Changing a minibinder against RNA polymerase subunit sigma-24 from Chitinophagaceae

Target sequence: MNNQNSMTDERLIQFYLNGDPNALATLVELYKDRIYRSIYSIVQDKYAAEEIFHEVFIRIIDNLMAGKTAEEGNFLQWAMKLAYSLCVEHTRRANRAIVLDQNDKSKDVTSIPAAISRPGTGYHESHGKIKNMIDLLPDEQREVMVLNHYAGLSFKEIADTMQCSLNSALDNMKFGLTNLRKLMAEKEIVLQ

Starting binder, the first template: DDDDDDLDGYSEEEKELIKQADKIFEDDGSSLSDFSEDEQIRIIEVAGKSFFRKLRKKFGYRFR

Here is the predicted structure of the unmutated complex.
């Protein structure tokens, strides 16, 4: 029943292409919060999320000027497909930098203290908001849940976006829900 | 006392799917593979919607 949004998105894109810059601003206002929350939840880094958010819209404008448009009138999936690709690229660059650093000085890490695997969470939790339980999930589980719940993509659209099989997307959602159900039960016990 | 009667925004079909999903996820979701692809999608979608709705109502989280 969301066909009205797809028709509206298509009309706004056509108005923009016909010279109405307010049409693109309207598309941005419709989707910016969902797009940004999704990006932020995937990369978990405010600076990277802001960079990626801006880059998504730059690429949308470039594609529109090149005669490309949202597939099947689904502007949000189009934007999230671009966003996810940029999130993956950001993660790839960060991991490459870590590997290079380890290769340079990995033998001298014997003097580094044992990893502090204790979560330093106790005192921060007393001052802040309850931590987002989705942020505690493994990356692929969090990404599927974010794309489904925050961005509103179907699992077939998620599989296309993440370039994985439908079964992989369903499995990650299954495992993510299982993990979140356990976390919620633990919180209910504490809050009682 | 925090009875999660939540409810009544669900059709009778959705309520039945929620019960089915609860049974499946008690065992880590392993029996989900016994269902067709379309059934798995439907079960997982309903389970996700129900979970986030419950989370919003019980804890006031902004996980939407």
């Amino acid at each position: 029943m969301n066909n009205q949004n797809s028709m509206t998105d298509e009309r706004l894109i056509q108005f923009y292409l016909n010279g109405d810059p307010n049409a693109l601003a309207t598309l941005v206002e419709l989707y910016k919060d969902r797009i940004y929350r999704s990006i932020y939840s995937i990369v978990q880094d405010k600076y990277a999320a802001e960079e990626i958010f801006h880059e998504v819209f730059i690429r949308i404008i470039d594609n529109l000027m090149a005669g490309k448009t949202a597939e099947e009138g689904n502007f949000l999936q189009w934007a999230m497909k671009l966003a996810y690709s940029l999130c993956v690229e950001h993660t790839r660059r960060a991991n490459r930098a870590i590997v290079l650093d380890q290769n340079d000085k990995s033998k001298d890490v014997t003097s580094i203290p044992a990893a502090i695997s204790r979560p330093g969470t106790g005192y921060h939790e007393s001052h802040g908001k309850i931590k987002n339980m989705i942020d505690l999930l493994p990356d692929e589980q969090r990404e599927v849940m974010v794309l489904n719940h925050y961005a509103g993509l179907s699992f077939k659209e998620i599989a296309d976006t993440m370039q994985c099989s439908l079964n992989s997307a369903l499995d990650n959602m299954k495992f993510g829900l299982t993990n979140l159900r356990k976390l919620m039960a633990e919180k209910e016990i504490v809050l009682q | 006392d925090d009875d999660d009667d939540d409810l009544d925004g669900y059709s009778e079909e959705e309520k039945e799917l929620i019960k089915q999903a609860d049974k499946i996820f008690e065992d880590d979701g392993s029996s989900l593979s016994d269902f067709s692809e379309d059934e798995q999608i439907r079960i997982i979608e309903v389970a996700g919607k129900s979970f986030f709705r419950k989370l919003r109502k019980k804890f006031g989280y902004r996980f939407r």

All structures here are computed, and the effects on binding are estimates that no experiment has tested.

1. Q: What comes of lysine in place of the binder's Arg62, a loop residue that makes a backbone hydrogen bond with target Arg37 and lies near the like-charged Lys129? A: Predicted affinity is essentially unchanged, and the template stays. Lysine keeps the hydrogen bond, which probably needs no particular side chain, and is no longer close to Lys129.

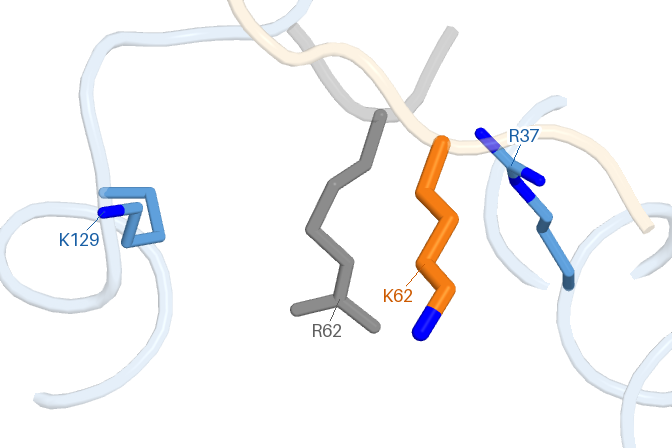
Lysine in place of Arg62 near target Arg37 and Lys129, with the old side chain gray, the new one orange and target residues blue. Dashes in these pictures mark polar contacts in a single prediction; only those that persist from model to model count as bonds in the text.

2. Q: What about leucine in place of Phe63, a binder loop residue that rests against target Asn132 and Ile134 and makes a backbone hydrogen bond with His149? A: The change is predicted to be tolerated, but is not kept. Leucine only grazes target Asn132, Ile134 and Tyr150, suggesting that the ring's contacts contribute little.

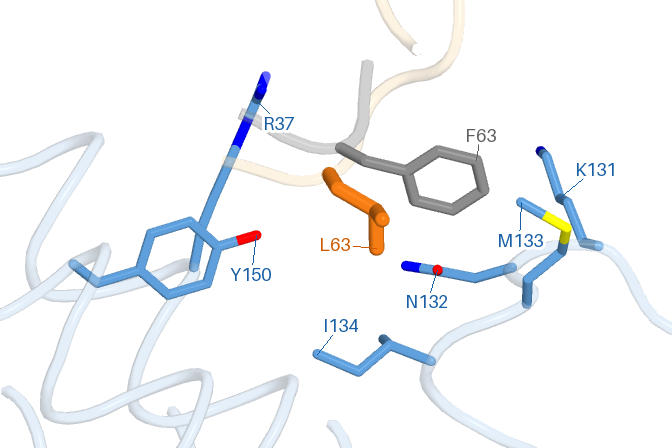
Leucine in place of Phe63, with target residues including Asn132, Ile134 and Tyr150.

3. Q: Phe52, in the binder's third helix, nestles against target Ile134, Met145 and His149. What does leucine do in its place? A: It is predicted to diminish binding and is dropped. Leucine no longer reaches Ile134, and binder Leu55 loses target Met133. The smaller side chain may fill this largely nonpolar site less well than a ring.

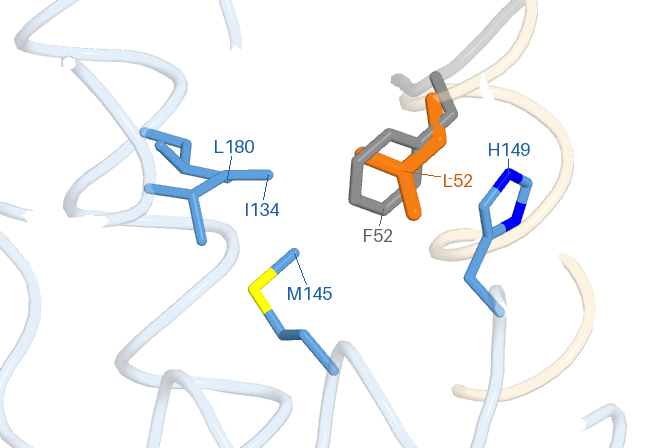
Leucine in place of Phe52, beside target Ile134, Met145, His149 and Leu180.

4. Q: How does the binder fare with alanine in place of its terminal Arg64, which makes a backbone hydrogen bond with target His149? A: The predicted effect is neutral, so arginine remains. The pose shifts, alanine finds no lasting contact, and binder Leu55 and Lys58 part from target Met133 and Glu188. These contacts do not explain why the losses cost so little.

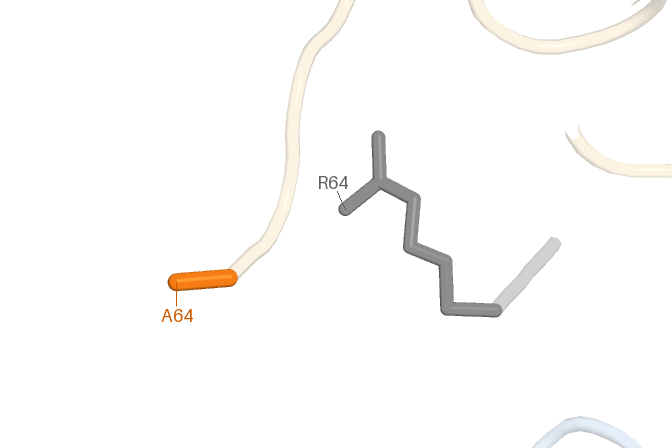
Alanine in place of Arg64, with the old binder overlaid on the new pose and no target residue near enough to show.

5. Q: What follows from histidine in place of Phe51, which sits in the binder's third helix against target Leu177, Leu180, Arg181 and Met184? A: Predicted affinity holds level, and the template is retained. Histidine keeps all but Leu180, while binder Phe59 gains target Met133. The site appears to accept a more polar side chain.

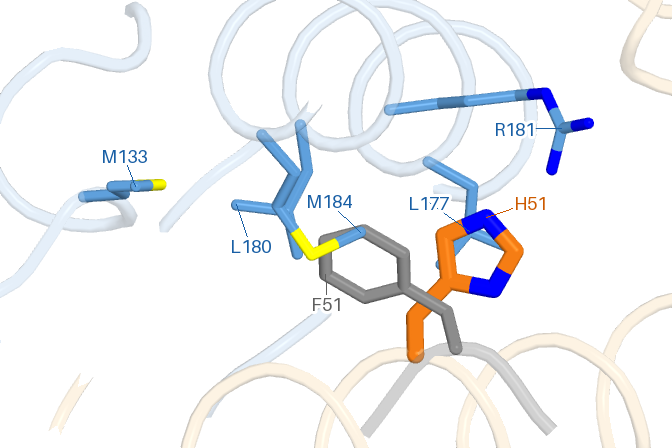
Histidine in place of Phe51, among target Met133, Leu177, Leu180, Arg181 and Met184.

6. Q: Glu26, in the binder's second helix, has no persistent contact with the target. What happens with asparagine in its place? A: The modelled interface improves, and this variant becomes the template. Asparagine has no stable partner either, but the pose shifts: binder Ile24 meets target Lys174, and binder Ile41 meets target Lys156 and Leu166. The benefit is probably indirect, arising from how the helices settle.

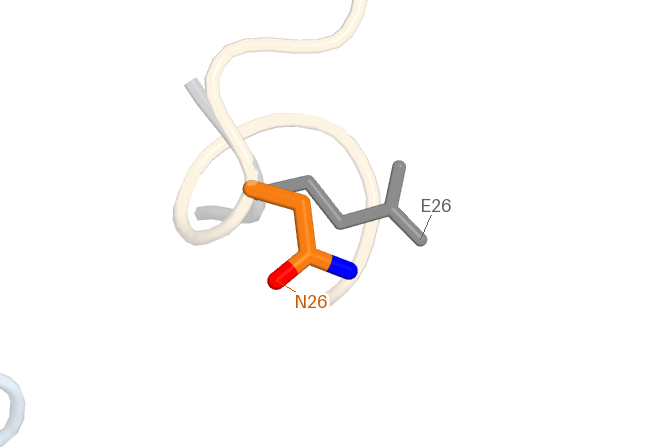
Asparagine in place of Glu26, with the old binder overlaid on the new pose and no target residue within range.

7. Q: What results from methionine in place of Ile44, which lies in the binder's third helix against target Phe155, Leu170, Met173 and Lys174? A: The change is predicted to boost binding and is carried forward. Methionine touches the same residues, so new partners cannot explain the gain. Its flexible, unbranched chain may fit this mostly hydrophobic patch more closely.

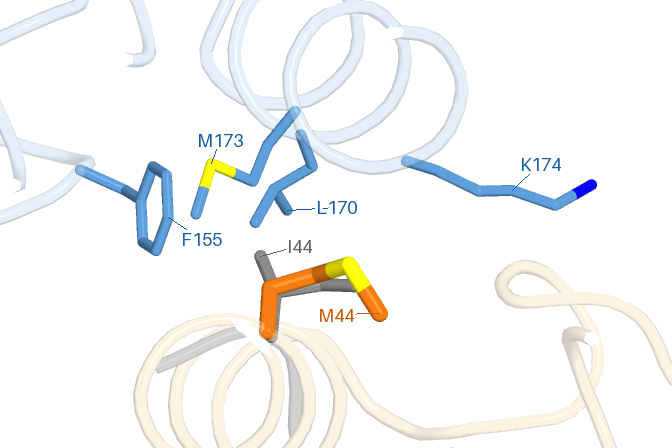
Methionine in place of Ile44, among target Phe155, Leu170, Met173 and Lys174.

8. Q: In the current template, binder Arg62 only brushes target Lys131. What does lysine in its place do now? A: Predicted binding again stays about the same, and the change is left out. Lysine has no regular contact, consistent with a peripheral role for this position.

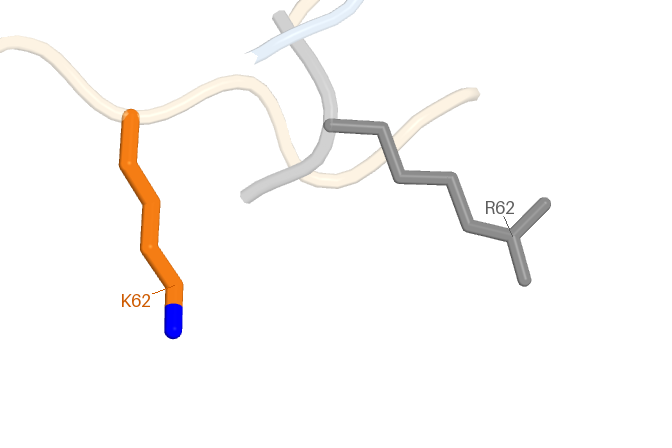
Lysine in place of Arg62, with the old binder overlaid on the new pose and no target residue close enough to draw.

9. Q: What about arginine in place of Ala47, a residue of the binder's third helix in faint contact with target Leu177? A: Predicted affinity decreases sharply, so alanine stays. Arginine also just skims Leu177, while target Arg181 loses its salt bridge with binder Asp22 and its packing with binder Phe25. A long, positive side chain may crowd or repel Arg181.

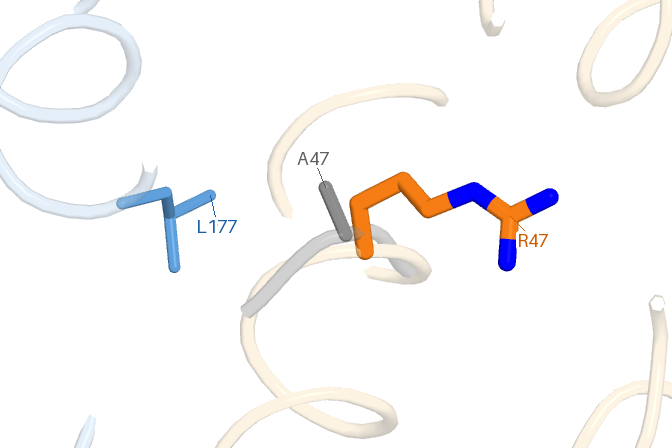
Arginine in place of Ala47, next to target Leu177.

10. Q: How does tyrosine behave in place of binder Phe52, the ring against target Ile134, Met145 and His149? A: It is predicted to be tolerated, without displacing the template. Like leucine earlier, tyrosine keeps Met145 and His149 but misses Ile134. Since only leucine carries a predicted cost, an aromatic ring probably matters more than that particular contact.

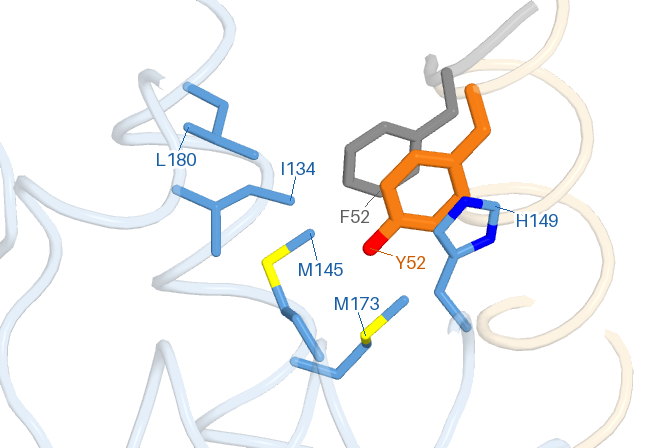
Tyrosine in place of Phe52, with target Ile134, Met145, His149, Met173 and Leu180.

11. Q: Phe25, in the binder's second helix, lies against target Lys174, Leu177, Thr178 and Arg181. What does tryptophan do in its place? A: The modelled interface deteriorates severely, and the variant is discarded. Tryptophan keeps those partners and adds a hydrogen bond to Thr178, while binder Arg62 and Phe63 gain target Ile130. The contacts do not account for the decline, though the larger ring may fit awkwardly.

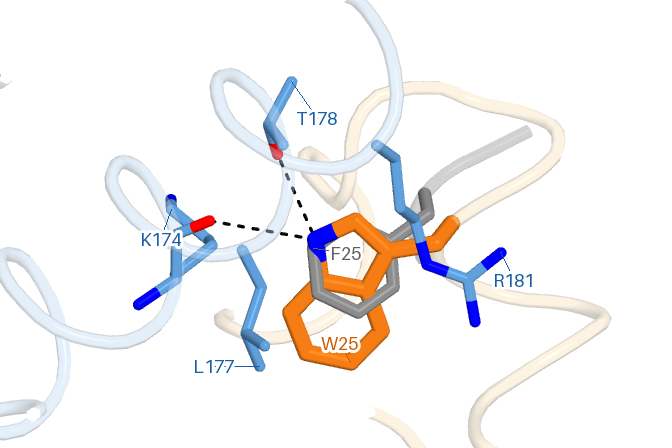
Tryptophan in place of Phe25, against target Lys174, Leu177, Thr178 and Arg181.

12. Q: What comes of glutamate in place of binder Phe51, whose ring contacts target Leu177, Leu180, Arg181 and Met184? A: The predicted effect is positive, making this the new template. Glutamate gives up Leu180 but keeps the others and forms a salt bridge with Arg181. Binder Leu55 picks up Leu180, and binder Phe59 gains target Met133, although binder Lys54 comes near the like-charged Arg181. Histidine made a similar packing trade without benefit, so the charge pairing is the likely advantage.

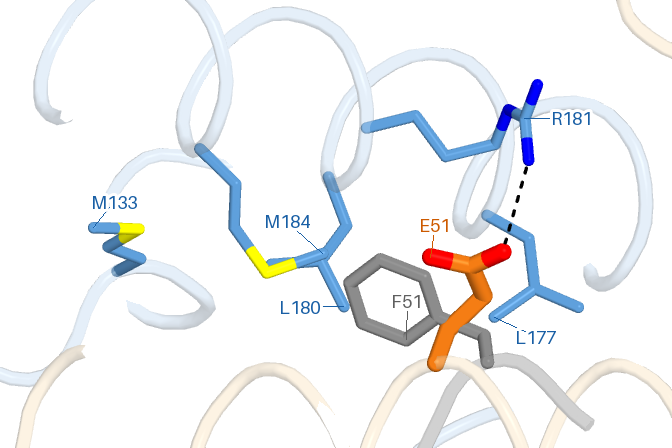
Glutamate in place of Phe51, among target Met133, Leu177, Leu180, Arg181 and Met184.

13. Q: What happens with arginine in place of Lys58, which forms a salt bridge from the binder's third helix to target Glu188? A: Predicted affinity hardly moves, and lysine is retained. Arginine preserves the bridge, though binder Leu55 loses target Leu180. Either positive side chain seems to serve.

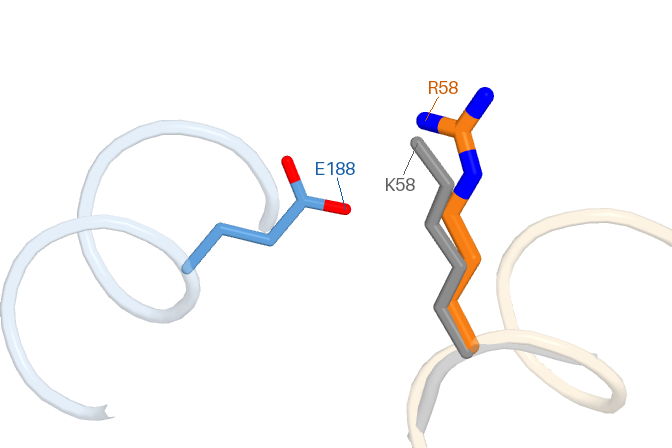
Arginine in place of Lys58, beside target Glu188.

14. Q: Lys54, in the same binder helix, touches target Met184 and sits near the positive Arg181. What does arginine do in its place? A: The change is predicted to make little difference and is not adopted. Arginine remains near Arg181 and loses Met184. Binder Phe63 gains target His149, while binder Leu55 loses target Leu180. With the charge unchanged, any repulsion presumably persists.

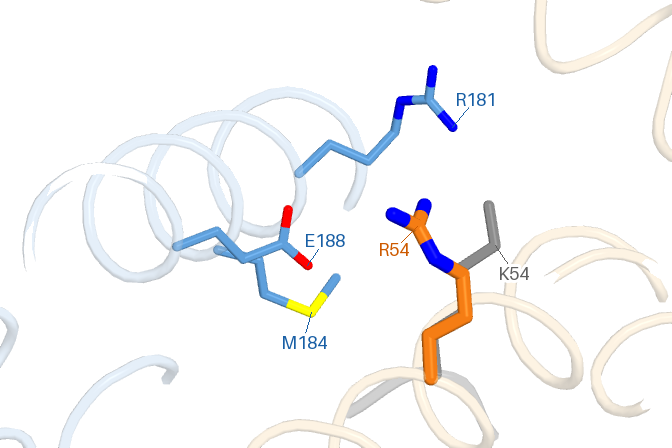
Arginine in place of Lys54, near target Arg181, Met184 and Glu188.

15. Q: What follows from histidine in place of binder Phe63, which now leans on target Asn132 and Tyr150? A: The modelled interface is about as good as before, and the template stands. Histidine holds no consistent contact. As with leucine here, this suggests that the binder's tail provides little of the grip.

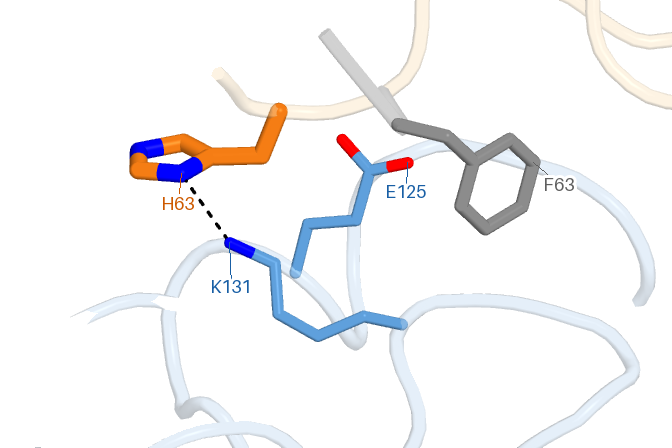
Histidine in place of Phe63, with the old binder overlaid on the new pose and target Glu125 and Lys131 shown.

16. Q: What about tyrosine in place of Leu55, which sits in the binder's third helix against target Met133, Leu180 and Met184? A: The predicted effect is neutral, so leucine stays. Tyrosine keeps both methionines and makes hydrogen bonds with target Asn132 and the Met133 backbone, but loses Leu180. The polar gains may simply offset the lost hydrophobic packing.

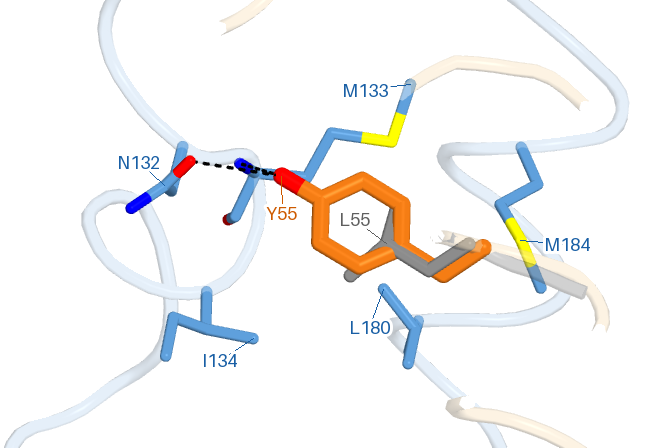
Tyrosine in place of Leu55, with target Asn132, Met133, Ile134, Leu180 and Met184.

The best design overall has asparagine in place of Glu26, methionine in place of Ile44 and glutamate in place of Phe51. Its modelled interface is confident, and it is predicted to bind far better than the starting binder.

Final sequence: DDDDDDLDGYSEEEKELIKQADKIFNDDGSSLSDFSEDEQIRIMEVAGKSEFRKLRKKFGYRFR

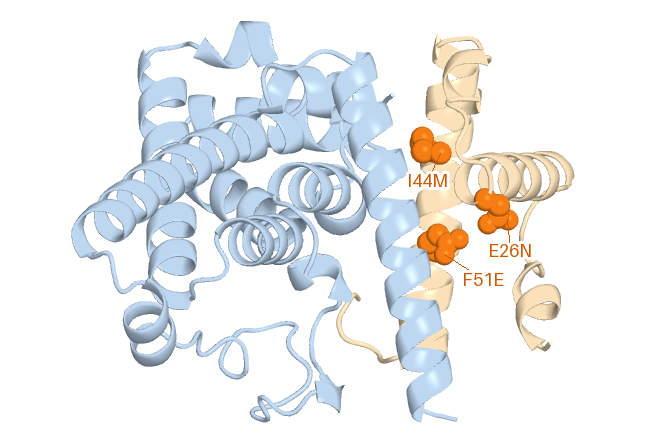
The whole final complex, with the target pale blue, the binder pale orange and side chains that differ from the start as orange spheres.

The predictions favor a binder that covers the target's nonpolar patches and complements the charges beside them. Binder position 44 prefers methionine to isoleucine against target Phe155, Leu170 and Met173. Position 52 suits an aromatic ring against target Met145 and His149, and position 25 suits phenylalanine along target Lys174 to Arg181. Binder Leu55 and Phe59 cover target Met133 and Met184, with tyrosine acceptable at 55. Binder Asp22 and Glu51 supply negative partners for target Arg181, while lysine or arginine at 58 pairs with target Glu188. Asparagine is favored over glutamate at 26, apparently through the pose, and binder positions 62 to 64 tolerate the changes tried.

The models argue against leucine at binder position 52, and strongly against arginine at 47 and tryptophan at 25. Added hydrogen bonds, as seen at 25 and 55, do not by themselves ensure better predicted binding.